Researcher: The target is an elongation factor SelB fourth winged-helix domain-containing protein from an Acidobacteriota bacterium: MPAAAADRMLKLLQRQKVLVRVDVLLFHDEALKRLKAEVAALKTSAGAGARIDVATFKERFGVTRKFAIPLLEYLDRERVTRRMGESRVVL

The starting nanobody, numbered sequentially along its chain, is: DVQLVESGGGLVQAGGSLRVSCAASGRTSSTKAMGWFRQAPGKEREFVAAIMLLLGNTYYADSVKGRFTISRDSAKNTVYLQMNSLKPEDTAVYYCAASTTRSASRIGRPDFYDYWGQGTQVTVSS

Structure prediction before any mutation:
Amino acid sequence: MPAAAADRMLKLLQRQKVLVRVDVLLFHDEALKRLKAEVAALKTSAGAGARIDVATFKERFGVTRKFAIPLLEYLDRERVTRRMGESRVVL
Amino acid sequence: DVQLVESGGGLVQAGGSLRVSCAASGRTSSTKAMGWFRQAPGKEREFVAAIMLLLGNTYYADSVKGRFTISRDSAKNTVYLQMNSLKPEDTAVYYCAASTTRSASRIGRPDFYDYWGQGTQVTVSS
Repeated sequence: MPAAAADRMLKLLQRQKVLVRVDVLLFHDEALKRLKAEVAALKTSAGAGARIDVATFKERFGVTRKFAIPLLEYLDRERVTRRMGESRVVL
Repeated sequence: DVQLVESGGGLVQAGGSLRVSCAASGRTSSTKAMGWFRQAPGKEREFVAAIMLLLGNTYYADSVKGRFTISRDSAKNTVYLQMNSLKPEDTAVYYCAASTTRSASRIGRPDFYDYWGQGTQVTVSS
């Protein structure tokens, strides 16, 4: 697929909310929905006050820090987590 | 619970390319990561590549970086390994593996994986 056609397709998918921009990264909407559900499920398994920090997020989801920070900030904006100092509480 | 079937192995000249596939069936919704390992005669099984199925991020052994690409077709529960610039040292049985958990630190360890295919032979002639 030519580069110009690919760029137009990516912009269309973002407008249709099939792809979601997180910082400079693009993710499938369904992948982010599943991520939110898995993080929220930490309360179910660990009980009230479940927490997640950057190191645990990197290990659990198999991502580098470069991707982990924007994703955690996204989870804060989506009210799945709330930042509390050096860690986050699962809401 | 998960069955893994590899295909696409064969004989190829050094410098050539080959694509192997791994089709997953059964309770595939519990699968969180899939990977490829290989074993040459008289050697231990070694990590080749893996993909985390949630976000699609990938991992590679140093010996294959830049030459091999792991990818997936989420619609078909299939993972691919595209092997380019093949060397005789790449000759091995290639095994597909799947895990029901995620771990960045354990992704390269055979004991991280819960399900294994029977393997497909890749032979690279000089």

Modeller: Every structure and binding outcome here is computed, not measured.

Researcher: What does p.Leu54Val/p.Arg102Pro do in the binder's CDR2 and CDR3?

Modeller: It is predicted to be beneficial and becomes the best design so far. Val54 keeps leucine's contacts with target Arg34, Leu35 and Phe61 and adds Glu38. The backbones of binder Leu53 and Val54 now hydrogen-bond to Arg34, perhaps because the shorter side chain lets the loop settle closer. Pro102 gives up arginine's salt bridge to target Glu38 but still rests against Arg60, while binder Lys32 now packs against Glu38. Neither mutation can take sole credit.

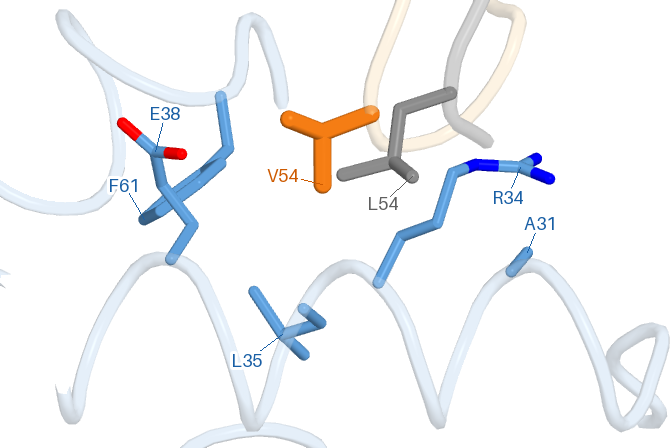
p.Leu54Val beside target Arg34, Leu35, Glu38 and Phe61, with the old side chain gray, the new one orange and target residues blue. Only one of the repeated predictions is pictured each time, with dashes for its possible hydrogen bonds; the text counts only contacts that most of the models share.

Researcher: From there, what about p.Lys32Glu/p.Tyr59Phe, in CDR1 and CDR2?

Modeller: It is predicted to be neutral and is not kept. Glu32 replaces a salt bridge to target Glu38 with a like charge nearby, and Phe59 lacks the hydroxyl that bonded to the backbone of target Gly62. The contacts don't explain why this costs so little.

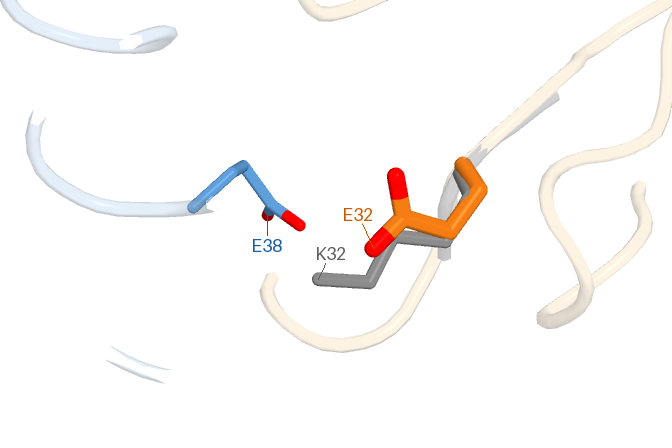
p.Lys32Glu beside target Glu38.

Researcher: And p.Leu55Gln/p.Pro102Asp?

Modeller: Computed binding falls sharply, with no reliable pose. Leu55, in CDR2, grazes a hydrophobic patch of target Ala31, Leu35, Phe61, Val63 and Leu71. Glutamine probably suits it poorly, though Asp102 may also contribute.

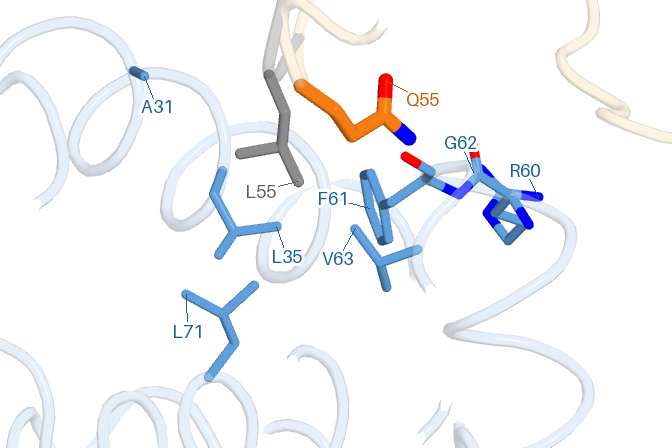
p.Leu55Gln laid onto the earlier pose, near target Ala31, Leu35, Phe61, Val63 and Leu71.

Researcher: How does p.Lys32Tyr/p.Leu55Phe fare?

Modeller: It is less likely to bind, by the model. Phe55 packs against that whole patch plus target Phe27, but Tyr32 trades the Glu38 salt bridge for a hydrogen bond. Binder residues 53 and 54 also lose their backbone bonds to target Arg34, although binder Thr31 gains one. Either mutation could be responsible.

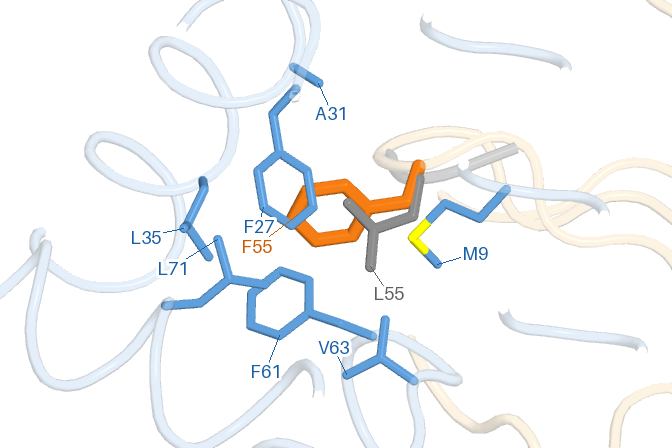
p.Leu55Phe near target Phe27, Leu35, Phe61 and Leu71, with the old binder laid onto the new pose.

Researcher: What about p.Val54Gln/p.Ser105Lys?

Modeller: It is predicted to be severely damaging, and no dependable pose emerges. Glutamine puts a longer, polar group where valine meets target Leu35 and Phe61. In CDR3, lysine removes a serine hydroxyl that bonds to target Glu59. Both are plausible causes.

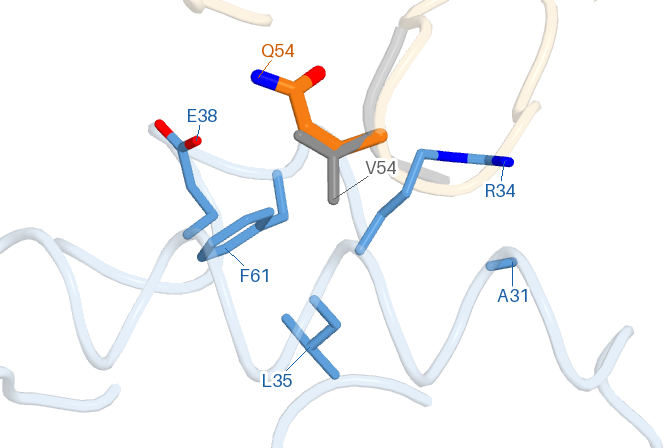
p.Val54Gln near target Arg34, Leu35, Glu38 and Phe61.

Researcher: And p.Pro102Tyr alone?

Modeller: Computed binding goes down. Tyrosine retains the contact with target Arg60 and adds a hydrogen bond to Glu38, but binder Lys32 stops packing against that glutamate. Proline's compactness or rigidity may be worth more than the extra bond.

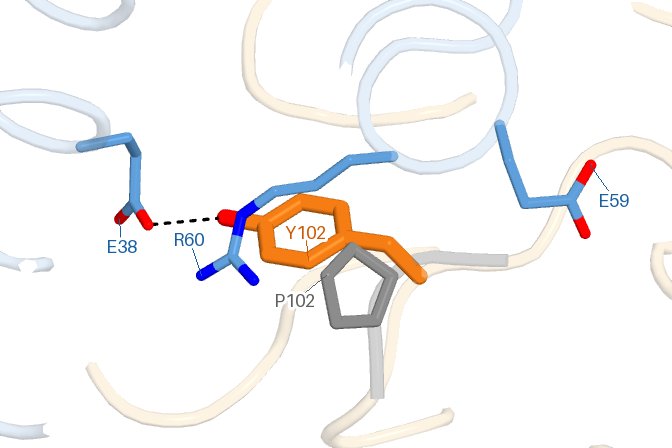
p.Pro102Tyr beside target Glu38, Glu59 and Arg60.

Researcher: What happens with p.Leu55Ala/p.Ser105Leu?

Modeller: The design is far less likely to bind, by the model, which cannot place it reliably. Alanine is probably too short to reach the hydrophobic patch, and leucine cannot reproduce serine's side-chain bond to target Glu59.

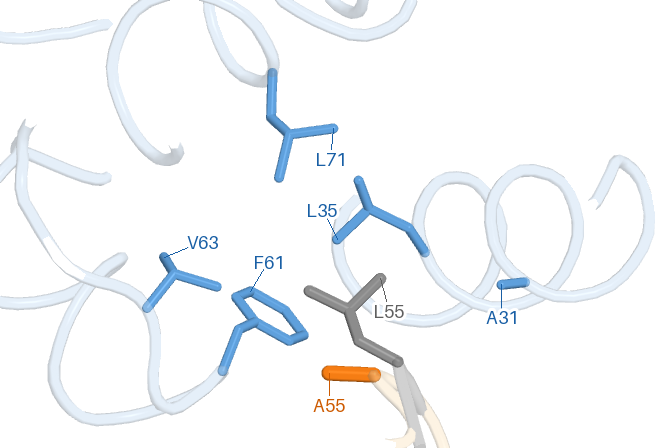
p.Leu55Ala laid onto the earlier pose, near target Leu35, Phe61, Val63 and Leu71.

Researcher: And p.Leu55Asn/p.Asn57Ser, both in CDR2?

Modeller: They are predicted to be strongly deleterious, leaving the pose uncertain. Asn55 brings a polar group to the hydrophobic patch. Serine may be too short to replace Asn57's hydrogen bonds to the backbone of target Phe61 and Gly62.

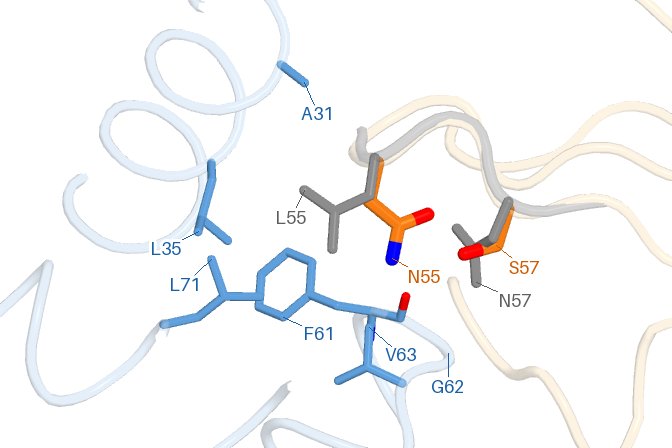
p.Leu55Asn/p.Asn57Ser laid onto the earlier pose, near target Leu35, Phe61, Gly62 and Val63.

Researcher: What does p.Tyr59Trp do?

Modeller: It is predicted to be advantageous and gives the best design so far. Tyrosine's hydrogen bond to target Gly62 gives way to packing against that loop residue. Glycine has no side chain, so its exposed backbone may suit a broad, flat ring.

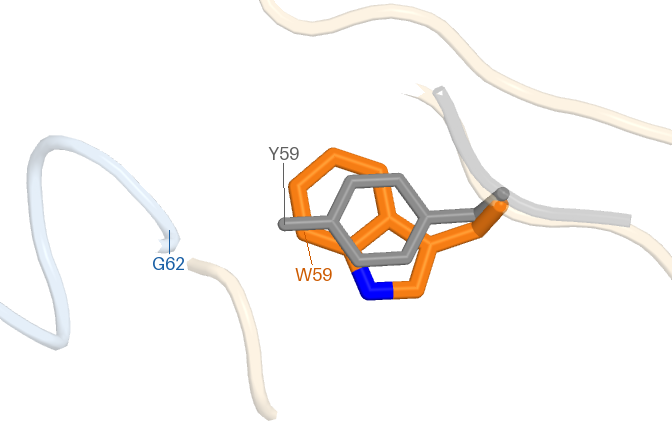
p.Tyr59Trp beside target Gly62.

Researcher: On that background, what about the reversion p.Val54Leu?

Modeller: Computed binding drops steeply. Leucine touches the same four target residues, but binder residues 53 and 54 lose their backbone bonds to Arg34, and Lys32 loses its packing on Glu38. One extra carbon seems enough to hold the loop away from the target helix.

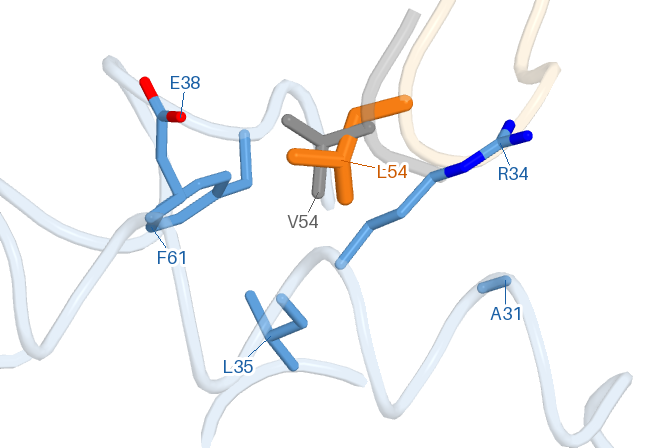
p.Val54Leu near target Arg34, Leu35, Glu38 and Phe61.

Researcher: And p.Ala33Ser/p.Leu55Phe?

Modeller: Computed binding goes up, making this the best design so far. Where leucine only brushed the patch, Phe55 packs against target Phe27, Ala31, Leu35, Phe61, Val63 and Leu71. This time the Arg34 bonds survive. Binder Met52 gains contact with target Arg60, while Val54 loses Glu38. Ser33, in CDR1, makes no steady contact, so the ring is the likelier cause, though serine could help indirectly.

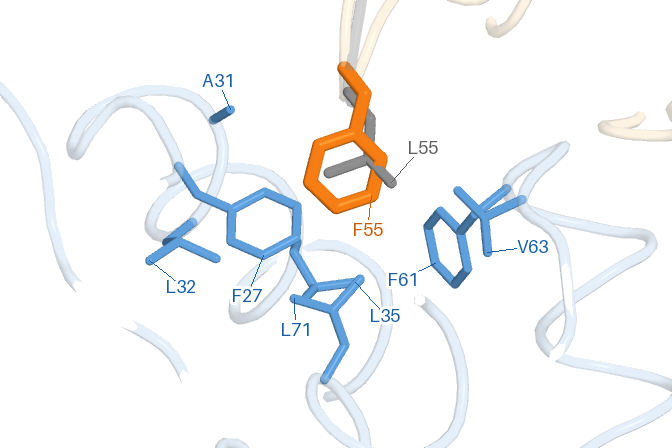
p.Leu55Phe near target Phe27, Ala31, Leu35, Phe61, Val63 and Leu71.

Researcher: With those kept, how does p.Pro102Trp/p.Ala104Lys fare?

Modeller: It is predicted to be highly damaging, with no trustworthy pose. Pro102 lies against target Arg60, and Ala104 pairs backbone to backbone with Glu59. Two much larger side chains may disrupt this close approach by CDR3.

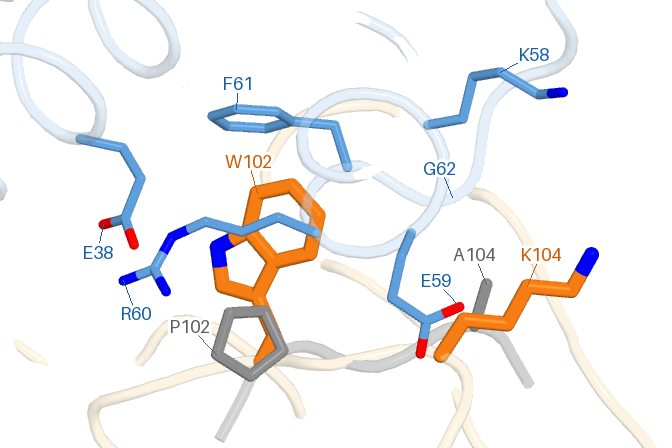
p.Pro102Trp/p.Ala104Lys near target Glu38, Glu59, Arg60 and Phe61.

Researcher: What about the reversion p.Pro102Arg?

Modeller: It is much less likely to bind, by the model. Arginine regains its salt bridge to target Glu38 and its contact with Phe61, but puts a positive charge near Arg60, and binder Lys32 stops packing against Glu38. Repulsion, crowding or lost rigidity could outweigh the bridge.

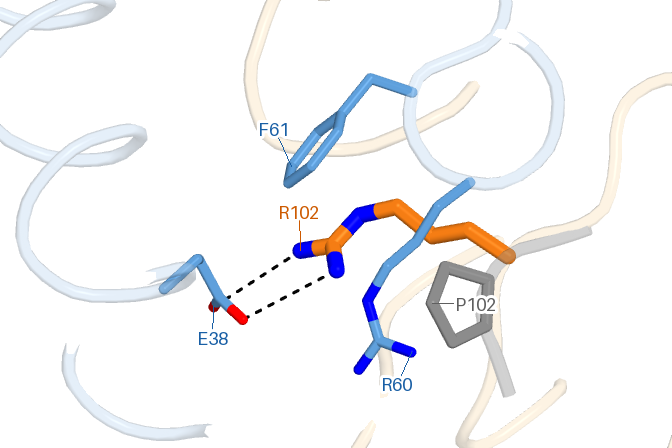
p.Pro102Arg beside target Glu38, Arg60 and Phe61.

Researcher: And p.Val54Leu/p.Arg106Ser?

Modeller: This is predicted to be deleterious. Leucine adds contact with target Ala31, but both backbone bonds to Arg34 vanish again, as do binder Phe55's contact with Phe61 and Met52's with Arg60. Either residue at CDR3 position 106 only skims target Glu59, so leucine is the likelier cause.

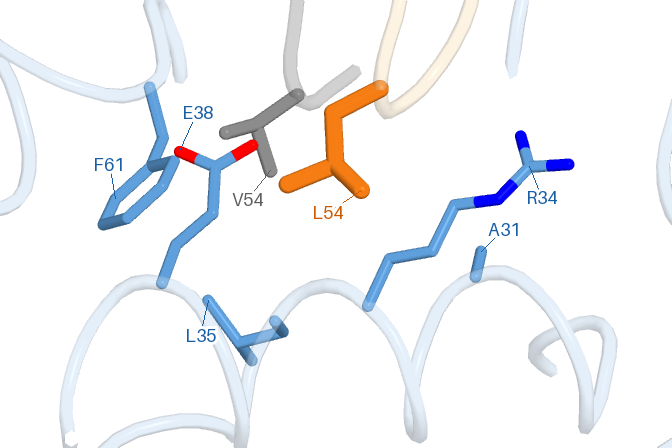
p.Val54Leu near target Ala31, Arg34, Leu35 and Phe61.

Researcher: What does p.Pro102Tyr/p.Ala104Arg do?

Modeller: Computed binding declines. Tyr102 adds packing on target Glu38 and Phe61, while Arg104 keeps the backbone pairing with Glu59 and reaches Gly62. However, binder Met52 loses target Arg60 and Phe55 loses Phe61, suggesting that bulk in CDR3 unsettles CDR2.

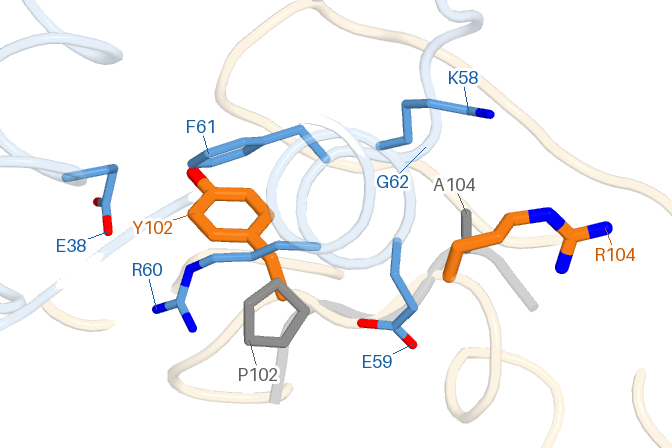
p.Pro102Tyr/p.Ala104Arg near target Glu38, Glu59, Arg60, Phe61 and Gly62.

Researcher: How about p.Val54Gln/p.Arg106Pro?

Modeller: It is predicted to be very damaging, and the pose cannot be resolved. Glutamine again replaces the compact valine against the target helix. Arg106 has little contact to lose, but proline could distort CDR3, so the blame is uncertain.

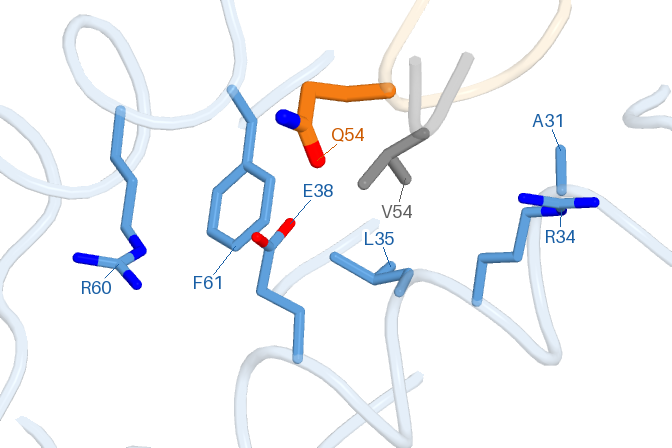
p.Val54Gln near target Arg34, Leu35, Glu38 and Phe61.

Researcher: And p.Phe55Gln by itself?

Modeller: Computed binding plunges, and no credible pose remains. This mutation isolates position 55, whose ring covered the target's hydrophobic patch. A polar amide there would probably give up water without finding replacement hydrogen bonds.

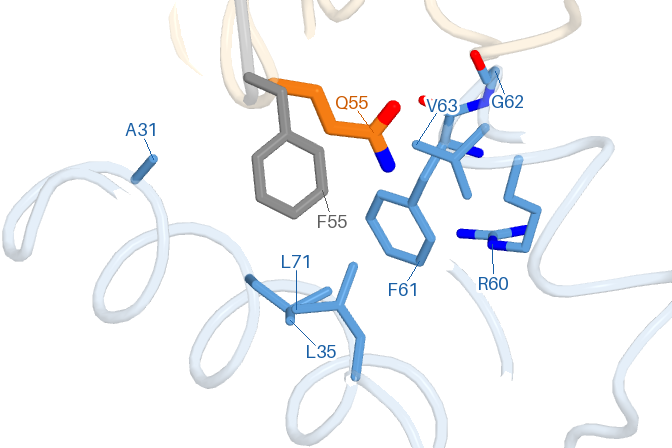
p.Phe55Gln laid onto the earlier pose, near target Ala31, Leu35, Phe61, Val63 and Leu71.

Researcher: What happens with p.Trp59Tyr/p.Ser103Leu?

Modeller: It is less likely to bind, by the model. Tyrosine hardly reaches target Gly62, and Leu103 swaps a hydrogen bond to Glu59 for packing. Binder Ala104 gains a bond to Glu59, while Met52 loses target Arg60. The earlier result at position 59 suggests that losing tryptophan contributes.

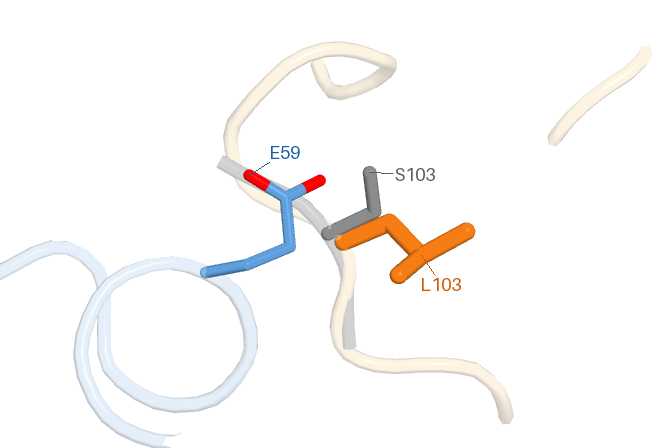
p.Ser103Leu beside target Glu59.

Researcher: And p.Ser103Met/p.Arg106Gln?

Modeller: It is predicted to be tolerated, without a gain, and is not kept. Met103 packs against target Glu59 in place of serine's hydrogen bond, Gln106 makes no steady contact, and binder Met52 loses target Arg60. Neither original side chain seems essential.

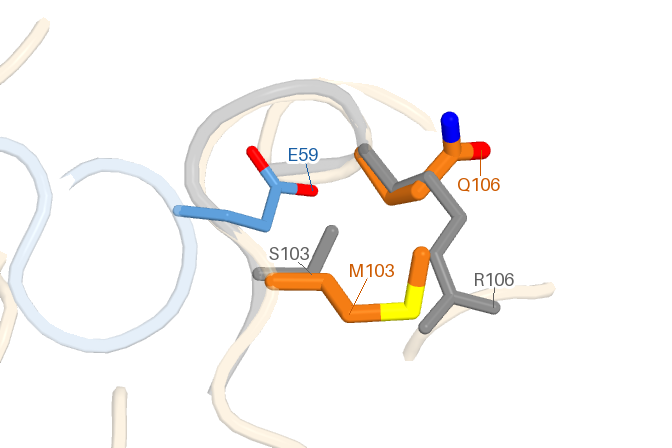
p.Ser103Met/p.Arg106Gln beside target Glu59.

Researcher: Which design is best overall?

Modeller: The one carrying p.Ala33Ser/p.Leu54Val/p.Leu55Phe/p.Tyr59Trp/p.Arg102Pro. It is far more likely to bind than the start, by the model, although the predicted interface is only moderately confident.

Its sequence is: DVQLVESGGGLVQAGGSLRVSCAASGRTSSTKSMGWFRQAPGKEREFVAAIMLVFGNTWYADSVKGRFTISRDSAKNTVYLQMNSLKPEDTAVYYCAASTTPSASRIGRPDFYDYWGQGTQVTVSS

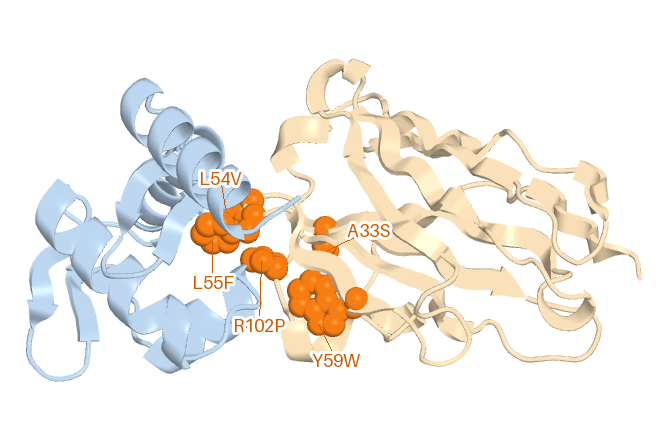
The whole final complex, with the target pale blue, the binder pale orange and side chains that differ from the start as orange spheres.

Researcher: What does this target want from a binder?

Modeller: In CDR2, the predictions favor a large hydrophobic residue at 55, such as phenylalanine, covering the target patch around Leu35 and Phe61. They favor compact valine at 54, which appears to let the backbone bond to target Arg34, and tryptophan at 59 against target Gly62. Binder Asn57 bonds to the backbone of that same loop.

In CDR3, they favor proline at 102 against target Arg60, while binder Ser103, Ala104 and Ser105 hydrogen-bond to Glu59. Positions 103 and 106 appear to allow some variation, and binder Lys32's salt bridge to target Glu38 may be dispensable.

They disfavor longer side chains at 54, polar ones at 55 and bulky ones at 102, even when these add a hydrogen bond or salt bridge. Shrinking 55 or enlarging 104 or 105 also looks risky, though those mutations appear only in combination with others.